# Reading a nanobody interface with a PIN domain protein

The starting design is a nanobody that sits against a bacterial PIN domain-containing protein using all three CDR loops.

Target: MRAIIDTNVFIAGLLWRGSPHVLLEHAHAGTLTVISSSTLIAELAGVLGRAKFAAILSMTSTSLERTTAEVRQLAEIIDPPPLEHPVCRDSTDDHVLALALSANADMVVSGDDDLLVLGSFANIPIVTPAEADQRLVR

Starting nanobody: QLQLVESGGGLVQAGGSMRLSCAASGSIRYSEMGWHRQAPGKQRELVAAIFADLIDYDDSVKGRFTISRDNTKNTVYLQMNSLKVEDTAVYYCARRTTSNPDYYYWGQGTQVTVSS

Here is the predicted structure of the unmutated complex.
């Protein structure tokens, strides 16, 4: 199963236990292929660079650079062409959809209502982390 | 479409307390949420932000204000204690987008007025 995971869900999975973390356990086990891009990795780096993350990164003996390198190693990296027409209110969310289409993703995992309200894109379901976990359970 | 609706503002005497609420029309569970304020003639400034259990406070409010969230109610709170006249402002609930770090969804704002 191939999934795109939005940036905040990915960060939640890296730093805390819960539904996003279970997805990353599947990725490490090889039962889930995480698809990402240079754009999404840059977003992740930008978010982790905010002051509120400094203490947790320091306490876990990790860094912005190490975390982003681990994501690159974990994920299949694809840099898609842009969508021909805007879909989302925030056009940078359109990159997530462009990646989903280009990579033949099975699902997009998001906590963003602007994406979730679509329900699906090109027959690719857009689901919450909890729904994604359910799709991975027998 | 995401909407943020603030409530709880009003008039309070210096030294008093007030609690602001922000109800979101959609899930806030994996979002960076925050409170910003704008005093007359000043730029909008960050007061507090929360992502999961990670919290930032502006130095001017640290120890006096507490941000919290209830993901089951899609609501963010700002408990304001030991209020000062300089805390007088319009307070805006904000949801920060992940795709554009400079872009926010804003509420309509609620006025907080602290009298001496």
């Amino acid at each position: 199963m191939r999934a795109i995971i939005d940036t905040n869900v990915f960060i939640a999975g890296l730093l805390w236990r819960g539904s996003p973390h279970v997805l990353l356990e599947h990725a490490h086990a090889g039962t889930l292929t995480v698809i990402s891009s240079s754009t999404l990795i840059a977003e992740l780096a930008g978010v982790l660079g905010r002051a509120k993350f400094a203490a947790i990164l320091s306490m876990t003996s990790t860094s912005l650079e190490r975390t982003t390198a681990e994501v690159r190693q974990l994920a299949e990296i694809i840099d898609p062409p842009p969508l021909e027409h805007p879909v989302c209110r925030d056009s940078t969310d359109d990159h997530v959809l462009a990646l989903a289409l280009s990579a033949n993703a099975d699902m997009v995992v998001s906590g963003d209502d602007d994406l979730l309200v679509l329900g699906s894109f090109a027959n690719i379901p857009i689901v919450t982390p909890a729904e994604a976990d359910q799709r991975l359970v027998r | 479409q995401l909407q943020l609706v603030e409530s709880g503002g009003g008039l309070v005497q210096a030294g008093g307390s007030m609690r602001l609420s922000c109800a979101a029309s959609g899930s806030i569970r994996y979002s960076e949420m925050g409170w910003h304020r704008q005093a007359p003639g000043k730029q909008r400034e960050l007061v507090a932000a929360i992502f999961a259990d990670l919290i930032d406070y502006d130095d001017s409010v640290k120890g006096r204000f507490t941000i919290s969230r209830d993901n089951t109610k899609n609501t963010v709170y700002l408990q304001m204690n030991s209020l000062k006249v300089e805390d007088t402002a319009v307070y805006y609930c904000a949801r920060r987008t992940t795709s554009n770090p400079d872009y926010y969804y804003w509420g309509q704002g609620t006025q907080v007025t602290v009298s001496s």

Numbering is sequential along each chain, without an antibody scheme. CDR1 reaches target Asn8 and Pro20, CDR2 lies against target Trp16 and Phe53, and CDR3 faces target Arg50 and several aspartates. Every structure and binding outcome here is computed rather than measured.

Each mutant is compared with the reference, the best design so far. Substitutions are always in the binder, and their contact partners belong to the target.

## 1. L54A+R96E

Q: Leu54 in CDR2 touches target Trp16, Lys52 and Phe53, while Arg96 in CDR3 lies against Arg50. Would L54A+R96E make the complex more or less stable?

A: Far more stable, by prediction, and it becomes the reference. Ala54 keeps the same partners, and Glu96 has no steady contact. Removing repulsion between arginines probably helps, though neither substitution is tested alone.

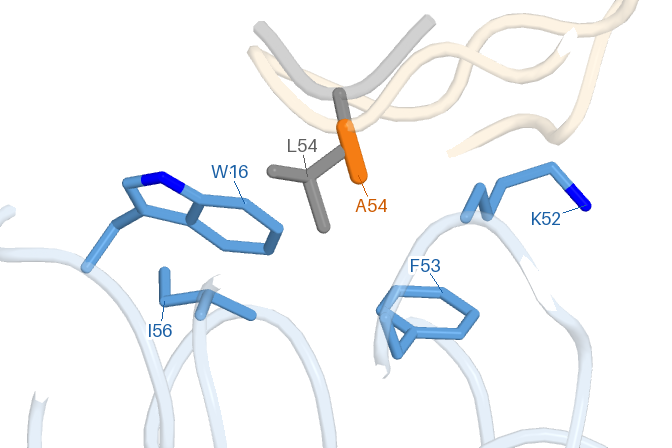
L54A, with the old side chain gray, the new one orange, and target Trp16, Lys52 and Phe53 blue. Throughout, dashed lines are the polar contacts of just the one model drawn; the discussion ignores those that don't recur across predictions.

## 2. T98H+Y103H

Q: In CDR3, Thr98 contacts target Thr7, Glu43, Val47 and Arg50, and Tyr103 contacts Arg89 and Asp90. Does T98H+Y103H bind more tightly?

A: No, predicted binding is essentially unchanged, so the reference stays. His98 keeps most contacts, including a hydrogen bond to Glu43. His103 disengages, suggesting that the tyrosine's contacts are dispensable.

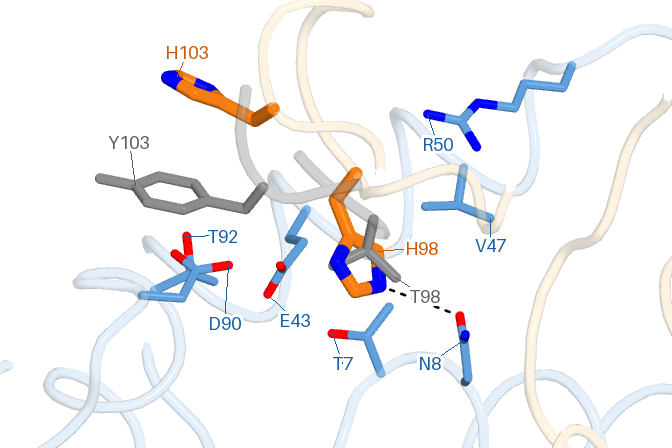
T98H+Y103H near target Thr7, Glu43, Val47 and Asp90.

## 3. F51L+Y105S

Q: Phe51 in CDR2 nestles among target Asn8, Ile11, Trp16 and Phe53; Tyr105 in CDR3 hydrogen-bonds to Asp114. Does F51L+Y105S make a better binder?

A: No, a far worse one in the prediction, with no reliable placement on the target. Shrinking both aromatics plausibly removes too much packing surface.

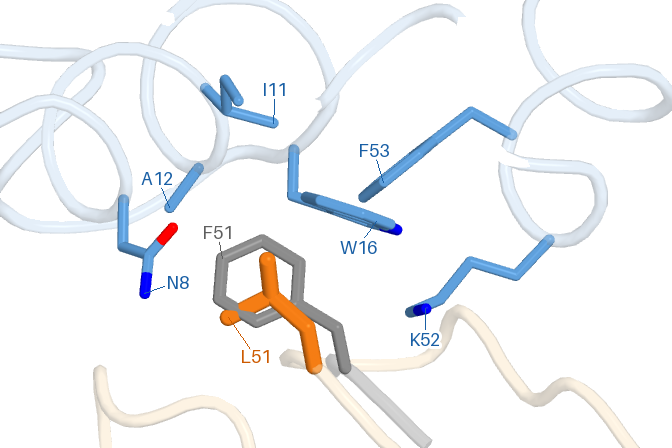
F51L among target Asn8, Ile11, Trp16 and Phe53.

## 4. A54D+T97D+Y103N

Q: Ala54 touches target Trp16, Lys52 and Phe53, CDR3's Thr97 grazes Arg50 and Asp90, and Tyr103 meets Arg89 and Asp90. Before we order A54D+T97D+Y103N, does it hurt binding?

A: Yes, predicted binding suffers greatly, and no trustworthy pose emerges. The new carboxylates may be unwelcome beside aromatic rings and Asp90.

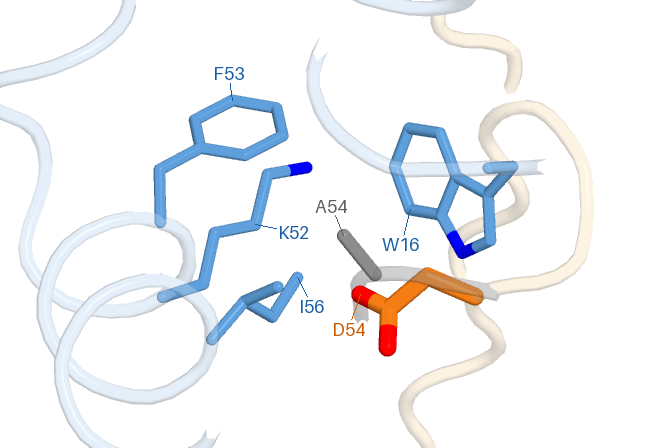
A54D beside target Trp16, Lys52 and Phe53.

## 5. I50E+T98N+Y103D

Q: Ile50 in CDR2 brushes target Lys52, Thr98 hydrogen-bonds to Glu43, and Tyr103 rests on Arg89 and Asp90. Would I50E+T98N+Y103D raise or lower stability?

A: The modelled complex is less stable. Glu50 finds no steady partner, Asn98 hydrogen-bonds to Asn8 instead, and Asp103 sits near Asp90, where repulsion may contribute.

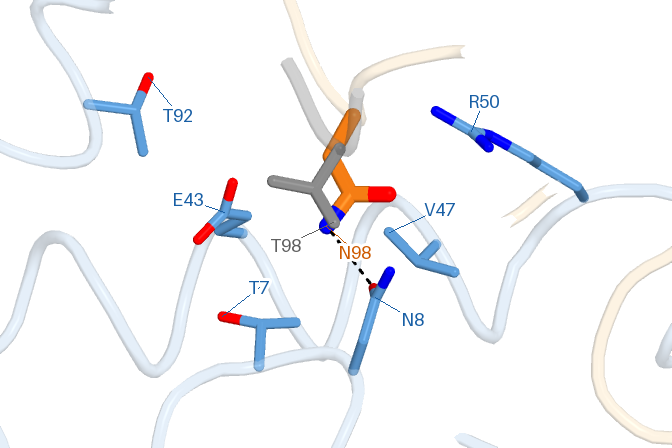
T98N near target Asn8, Glu43 and Val47.

## 6. S31N+A52L+T97K

Q: Ser31 in CDR1 grazes target Asn8, Ala52 in CDR2 touches Trp16, and Thr97 skims Arg50 and Asp90. Does S31N+A52L+T97K bind more tightly than the reference?

A: Yes, predicted binding is tighter, and all three carry forward. Asn31 hydrogen-bonds to the Gly111 backbone, Leu52 covers Ala12 and Trp16, and Lys97 forms salt bridges with Asp90, Asp93 and Asp112. Each longer side chain reaches new partners, so any could contribute.

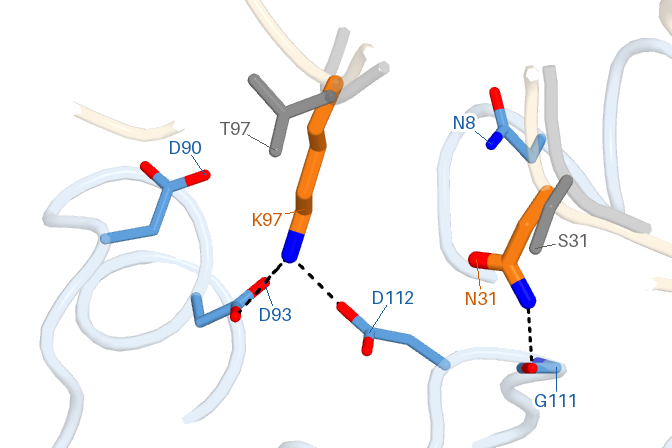
S31N+T97K with target Asp90, Asp93, Gly111 and Asp112.

## 7. S27Y+F51I

Q: Ser27 in CDR1 makes a backbone hydrogen bond to target Asp113, and Phe51 contacts Asn8, Ile11, Ala12, Trp16 and Phe53. Does S27Y+F51I improve the binder?

A: No, it is predicted to be worse. Tyr27 adds packing against Gly111, Leu116 and Thr128, but Ile51 retains only Phe53. Losing the broad ring probably outweighs the additions.

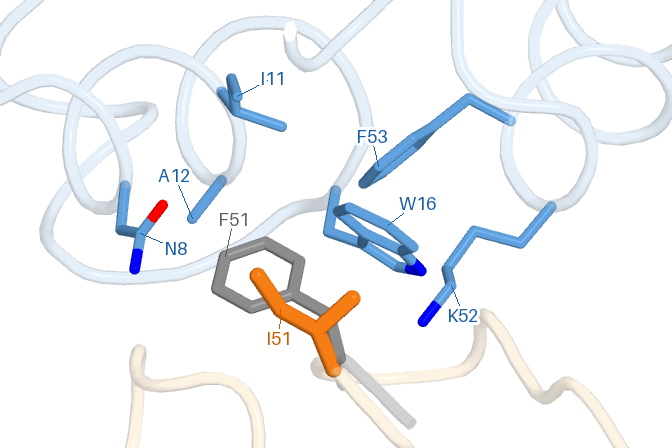
F51I among target Ile11, Ala12, Trp16 and Phe53.

## 8. E32Y+I55D

Q: Glu32 in CDR1 forms salt bridges with target Arg50 and Lys52, while Ile55 in CDR2 brushes Lys52. Does E32Y+I55D hurt binding?

A: Yes, computed binding suffers badly. Tyr32 touches Lys52 but cannot replace the salt bridges, a likely cost. Asp55 has no steady partner, and neighboring binder residues lose packing.

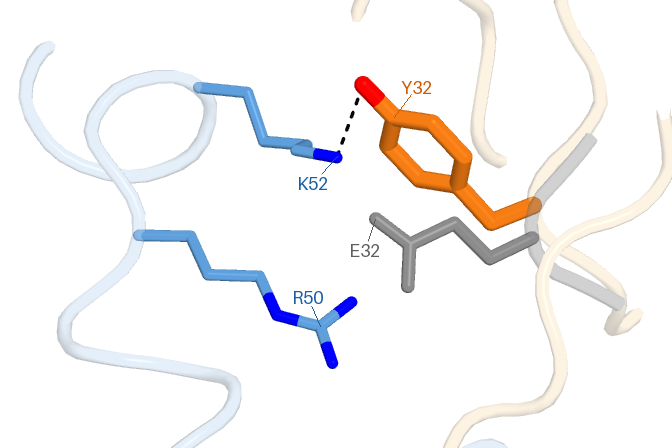
E32Y beside target Arg50 and Lys52.

## 9. Y30P+F51Y+A54G

Q: Tyr30 in CDR1 lies against target Ala12, Pro20 and Pro129, with a backbone hydrogen bond to Asn8. Phe51 and Ala54 both touch Trp16 and Phe53. Would Y30P+F51Y+A54G leave the complex more or less stable?

A: Far less stable, by prediction, with no dependable pose. Proline may distort CDR1, tyrosine may bury a hydroxyl, and glycine may loosen CDR2, but these effects cannot be separated.

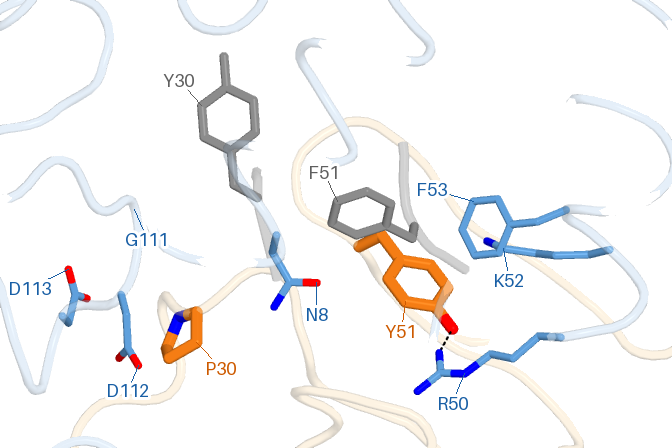
Y30P+F51Y with target Asn8, Phe53 and Gly111.

## 10. Y30M+L52N

Q: Tyr30 contacts target Asn8, Ala12, Pro20 and Pro129, and Leu52 covers Ala12 and Trp16. Does Y30M+L52N bind more tightly?

A: No, predicted binding is far weaker. Met30 keeps only the prolines, Asn52 keeps only Trp16, and binder Asn31 loses its bond to Gly111. Poorer coverage of the nonpolar surface around Ala12 is a plausible cause.

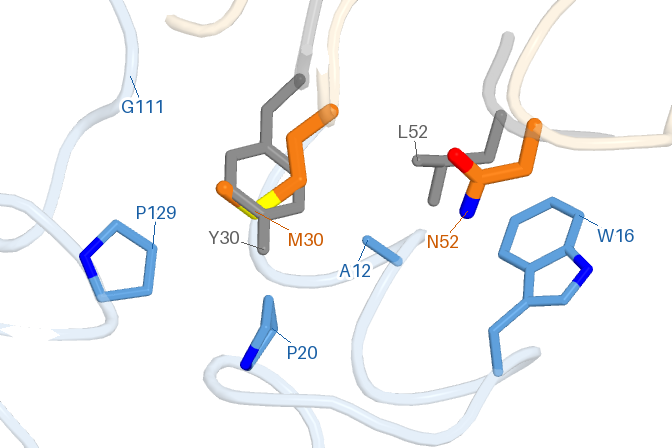
Y30M+L52N near target Ala12, Trp16, Pro20 and Pro129.

## 11. I55T+S99R+Y103R

Q: Ile55 skims target Lys52, CDR3's Ser99 grazes Arg50, and Tyr103 rests on Arg89 and Asp90. Does I55T+S99R+Y103R make a better binder?

A: Yes, it is predicted to, and it becomes the reference. Arg99 forms salt bridges with Asp6, Glu43 and Asp93, although binder Lys97 gives up its bridges to Asp90 and Asp93. Thr55 and Arg103 hardly engage, so positive charge in this acidic pocket is the likeliest explanation, though not isolated.

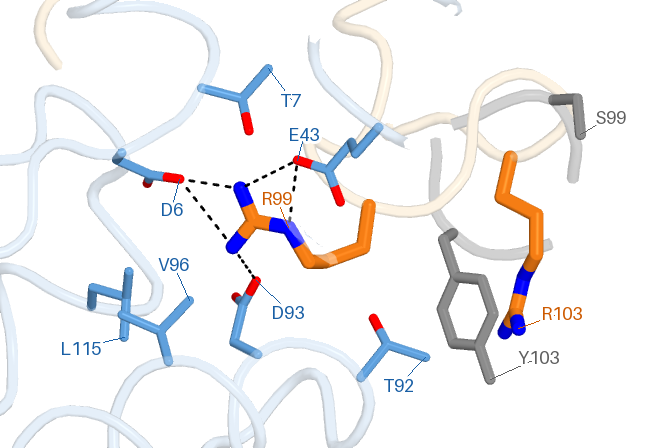
S99R+Y103R, with the old binder laid onto the new pose, near target Asp6, Glu43 and Asp93.

## 12. S27N+F51W+R99Y

Q: Ser27 now only brushes target Asp113, Phe51 occupies the patch around Ala12, and Arg99 pairs with Asp6, Glu43 and Asp93. Before we order S27N+F51W+R99Y, does it hurt binding?

A: Yes, severely in the prediction. Asn27 stays peripheral and Trp51 loses Ala12. Tyr99 packs extensively and hydrogen-bonds to Asp6, but filling the pocket may be no substitute for matching its charge.

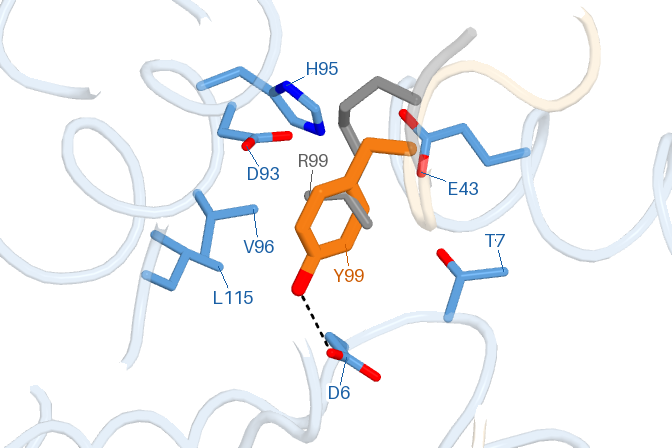
R99Y among target Asp6, Glu43, Asp93 and Val96.

## 13. F51I+L52I

Q: Phe51 contacts target Asn8, Ile11, Ala12, Trp16 and Phe53, and Leu52 shares Ala12 and Trp16. Would F51I+L52I raise or lower stability?

A: The modelled complex is far less stable. Ile52 keeps its partners, but Ile51 reaches only Asn8 and Phe53, and binder Asp53 loses its hydrogen bond to Trp16. As in mutant 7, isoleucine seems unable to span this patch.

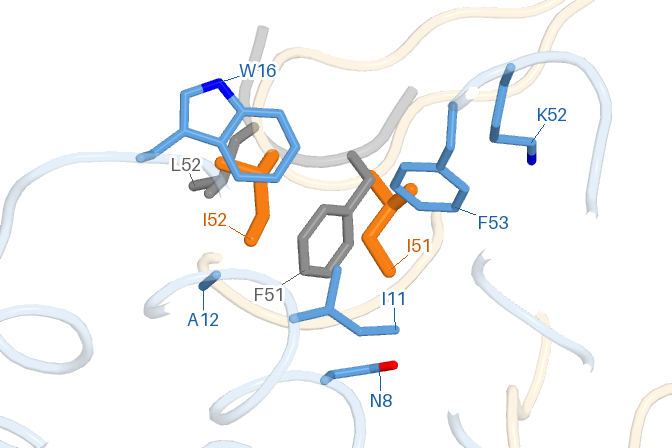
F51I+L52I against target Ile11, Ala12, Trp16 and Phe53.

## 14. Y30V+T98P+Y105V

Q: Tyr30 lies on target Ala12, Pro20 and Pro129, while Thr98 and Tyr105 hydrogen-bond to Asp112 and Asp114, respectively. Does Y30V+T98P+Y105V bind more tightly?

A: No, predicted binding is weaker. Val30 scarcely reaches the surface and Val105 disengages. Pro98 picks up Glu43, Val47 and Arg50, apparently too little compensation.

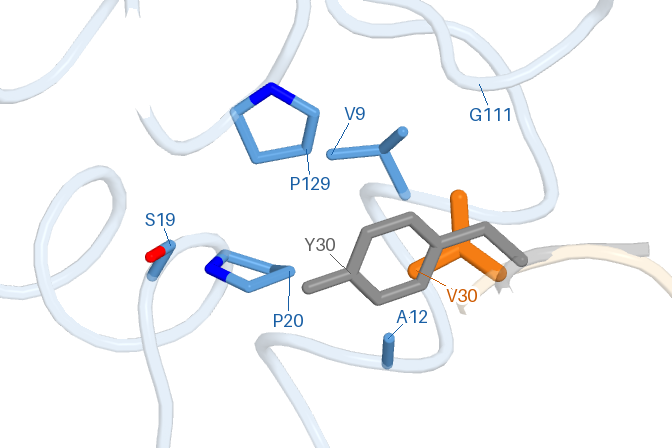
Y30V near target Ala12, Pro20 and Pro129.

## 15. Y30L+T55P+Y105F

Q: Tyr30 covers target Ala12, Pro20 and Pro129, Thr55 grazes Lys52, and Tyr105 hydrogen-bonds to Asp114. Does Y30L+T55P+Y105F improve the binder?

A: No, it is predicted to be far worse. Leu30 trades Ala12 and Pro20 for Gly111, and Phe105, lacking a hydroxyl, leaves Asp114. Both losses may matter, and Pro55, though still peripheral, could strain CDR2.

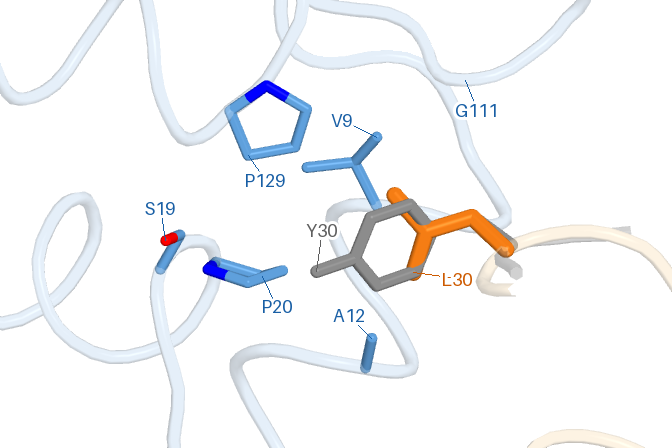
Y30L near target Ala12, Pro20, Gly111 and Pro129.

## 16. D53G+A54L+N100S

Q: Asp53 in CDR2 hydrogen-bonds to target Trp16, Ala54 touches Trp16, Lys52 and Phe53, and Asn100 in CDR3 hydrogen-bonds to Thr92. Does D53G+A54L+N100S hurt binding?

A: Yes, computed binding suffers. Gly53 and Ser100 lose those hydrogen bonds, which may explain the decline, while Leu54 adds bulk without gaining partners.

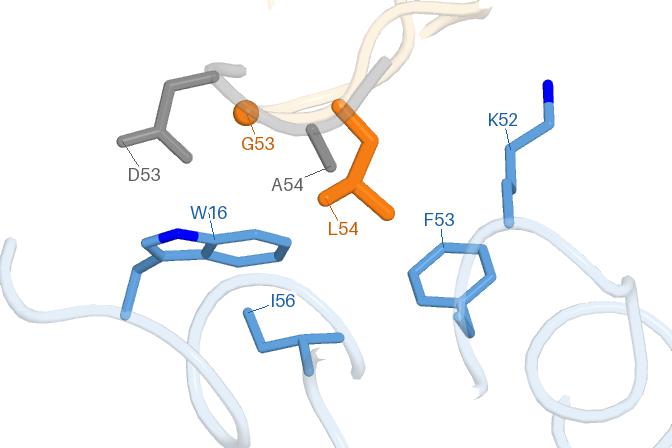
D53G+A54L beside target Trp16, Lys52 and Phe53.

## 17. G26R+A54K

Q: Gly26 in CDR1 skims target Asp113, and Ala54 rests against Trp16, Lys52 and Phe53. Would G26R+A54K make the complex more or less stable?

A: Far less stable, by prediction. Arg26 gains a salt bridge to Asp113, but Lys54 leaves the aromatic rings, and binder Asp56 loses its bridge to Lys52. A long cation probably fits poorly beside that target lysine.

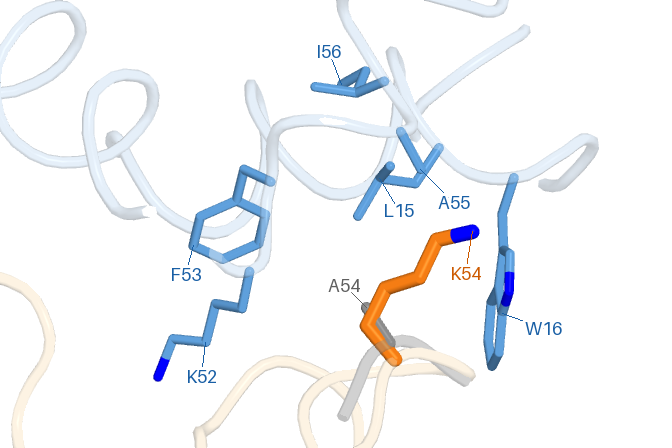
A54K beside target Trp16, Lys52 and Phe53.

## What this target wants

The best design is mutant 11, which carries S31N+A52L+L54A+I55T+R96E+T97K+S99R+Y103R and is predicted to bind far better than the start.

Final nanobody: QLQLVESGGGLVQAGGSMRLSCAASGSIRYNEMGWHRQAPGKQRELVAAIFLDATDYDDSVKGRFTISRDNTKNTVYLQMNSLKVEDTAVYYCAREKTRNPDRYYWGQGTQVTVSS

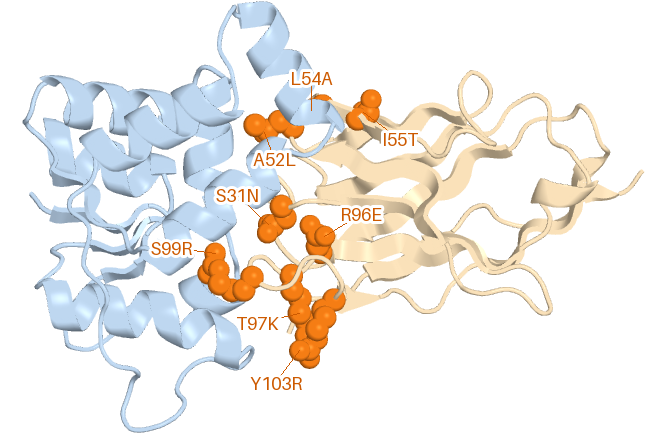
The final complex, with the target pale blue, the binder pale orange, and side chains that differ from the start as orange spheres.

The predictions favor covering the target's nonpolar surface with binder Tyr30, Phe51 and Leu52, with a small alanine at position 54. They also favor matching charge locally: binder Glu32, Asp56 and Glu96 toward target Arg50 and Lys52, and binder Arg95, Lys97 and Arg99 toward the acidic region, with Arg99 reaching target Asp6, Glu43 and Asp93. Hydrogen bonds from binder Asn31, Asp53, Asn100 and Tyr105 complete the interface.

Because substitutions come in groups, preferences at single positions remain inferences. With that caution, the predictions argue against replacing the binder's rings at positions 30 and 51, putting charge at 54, removing it at 32 or 99, or trading these central contacts for new ones at the rim.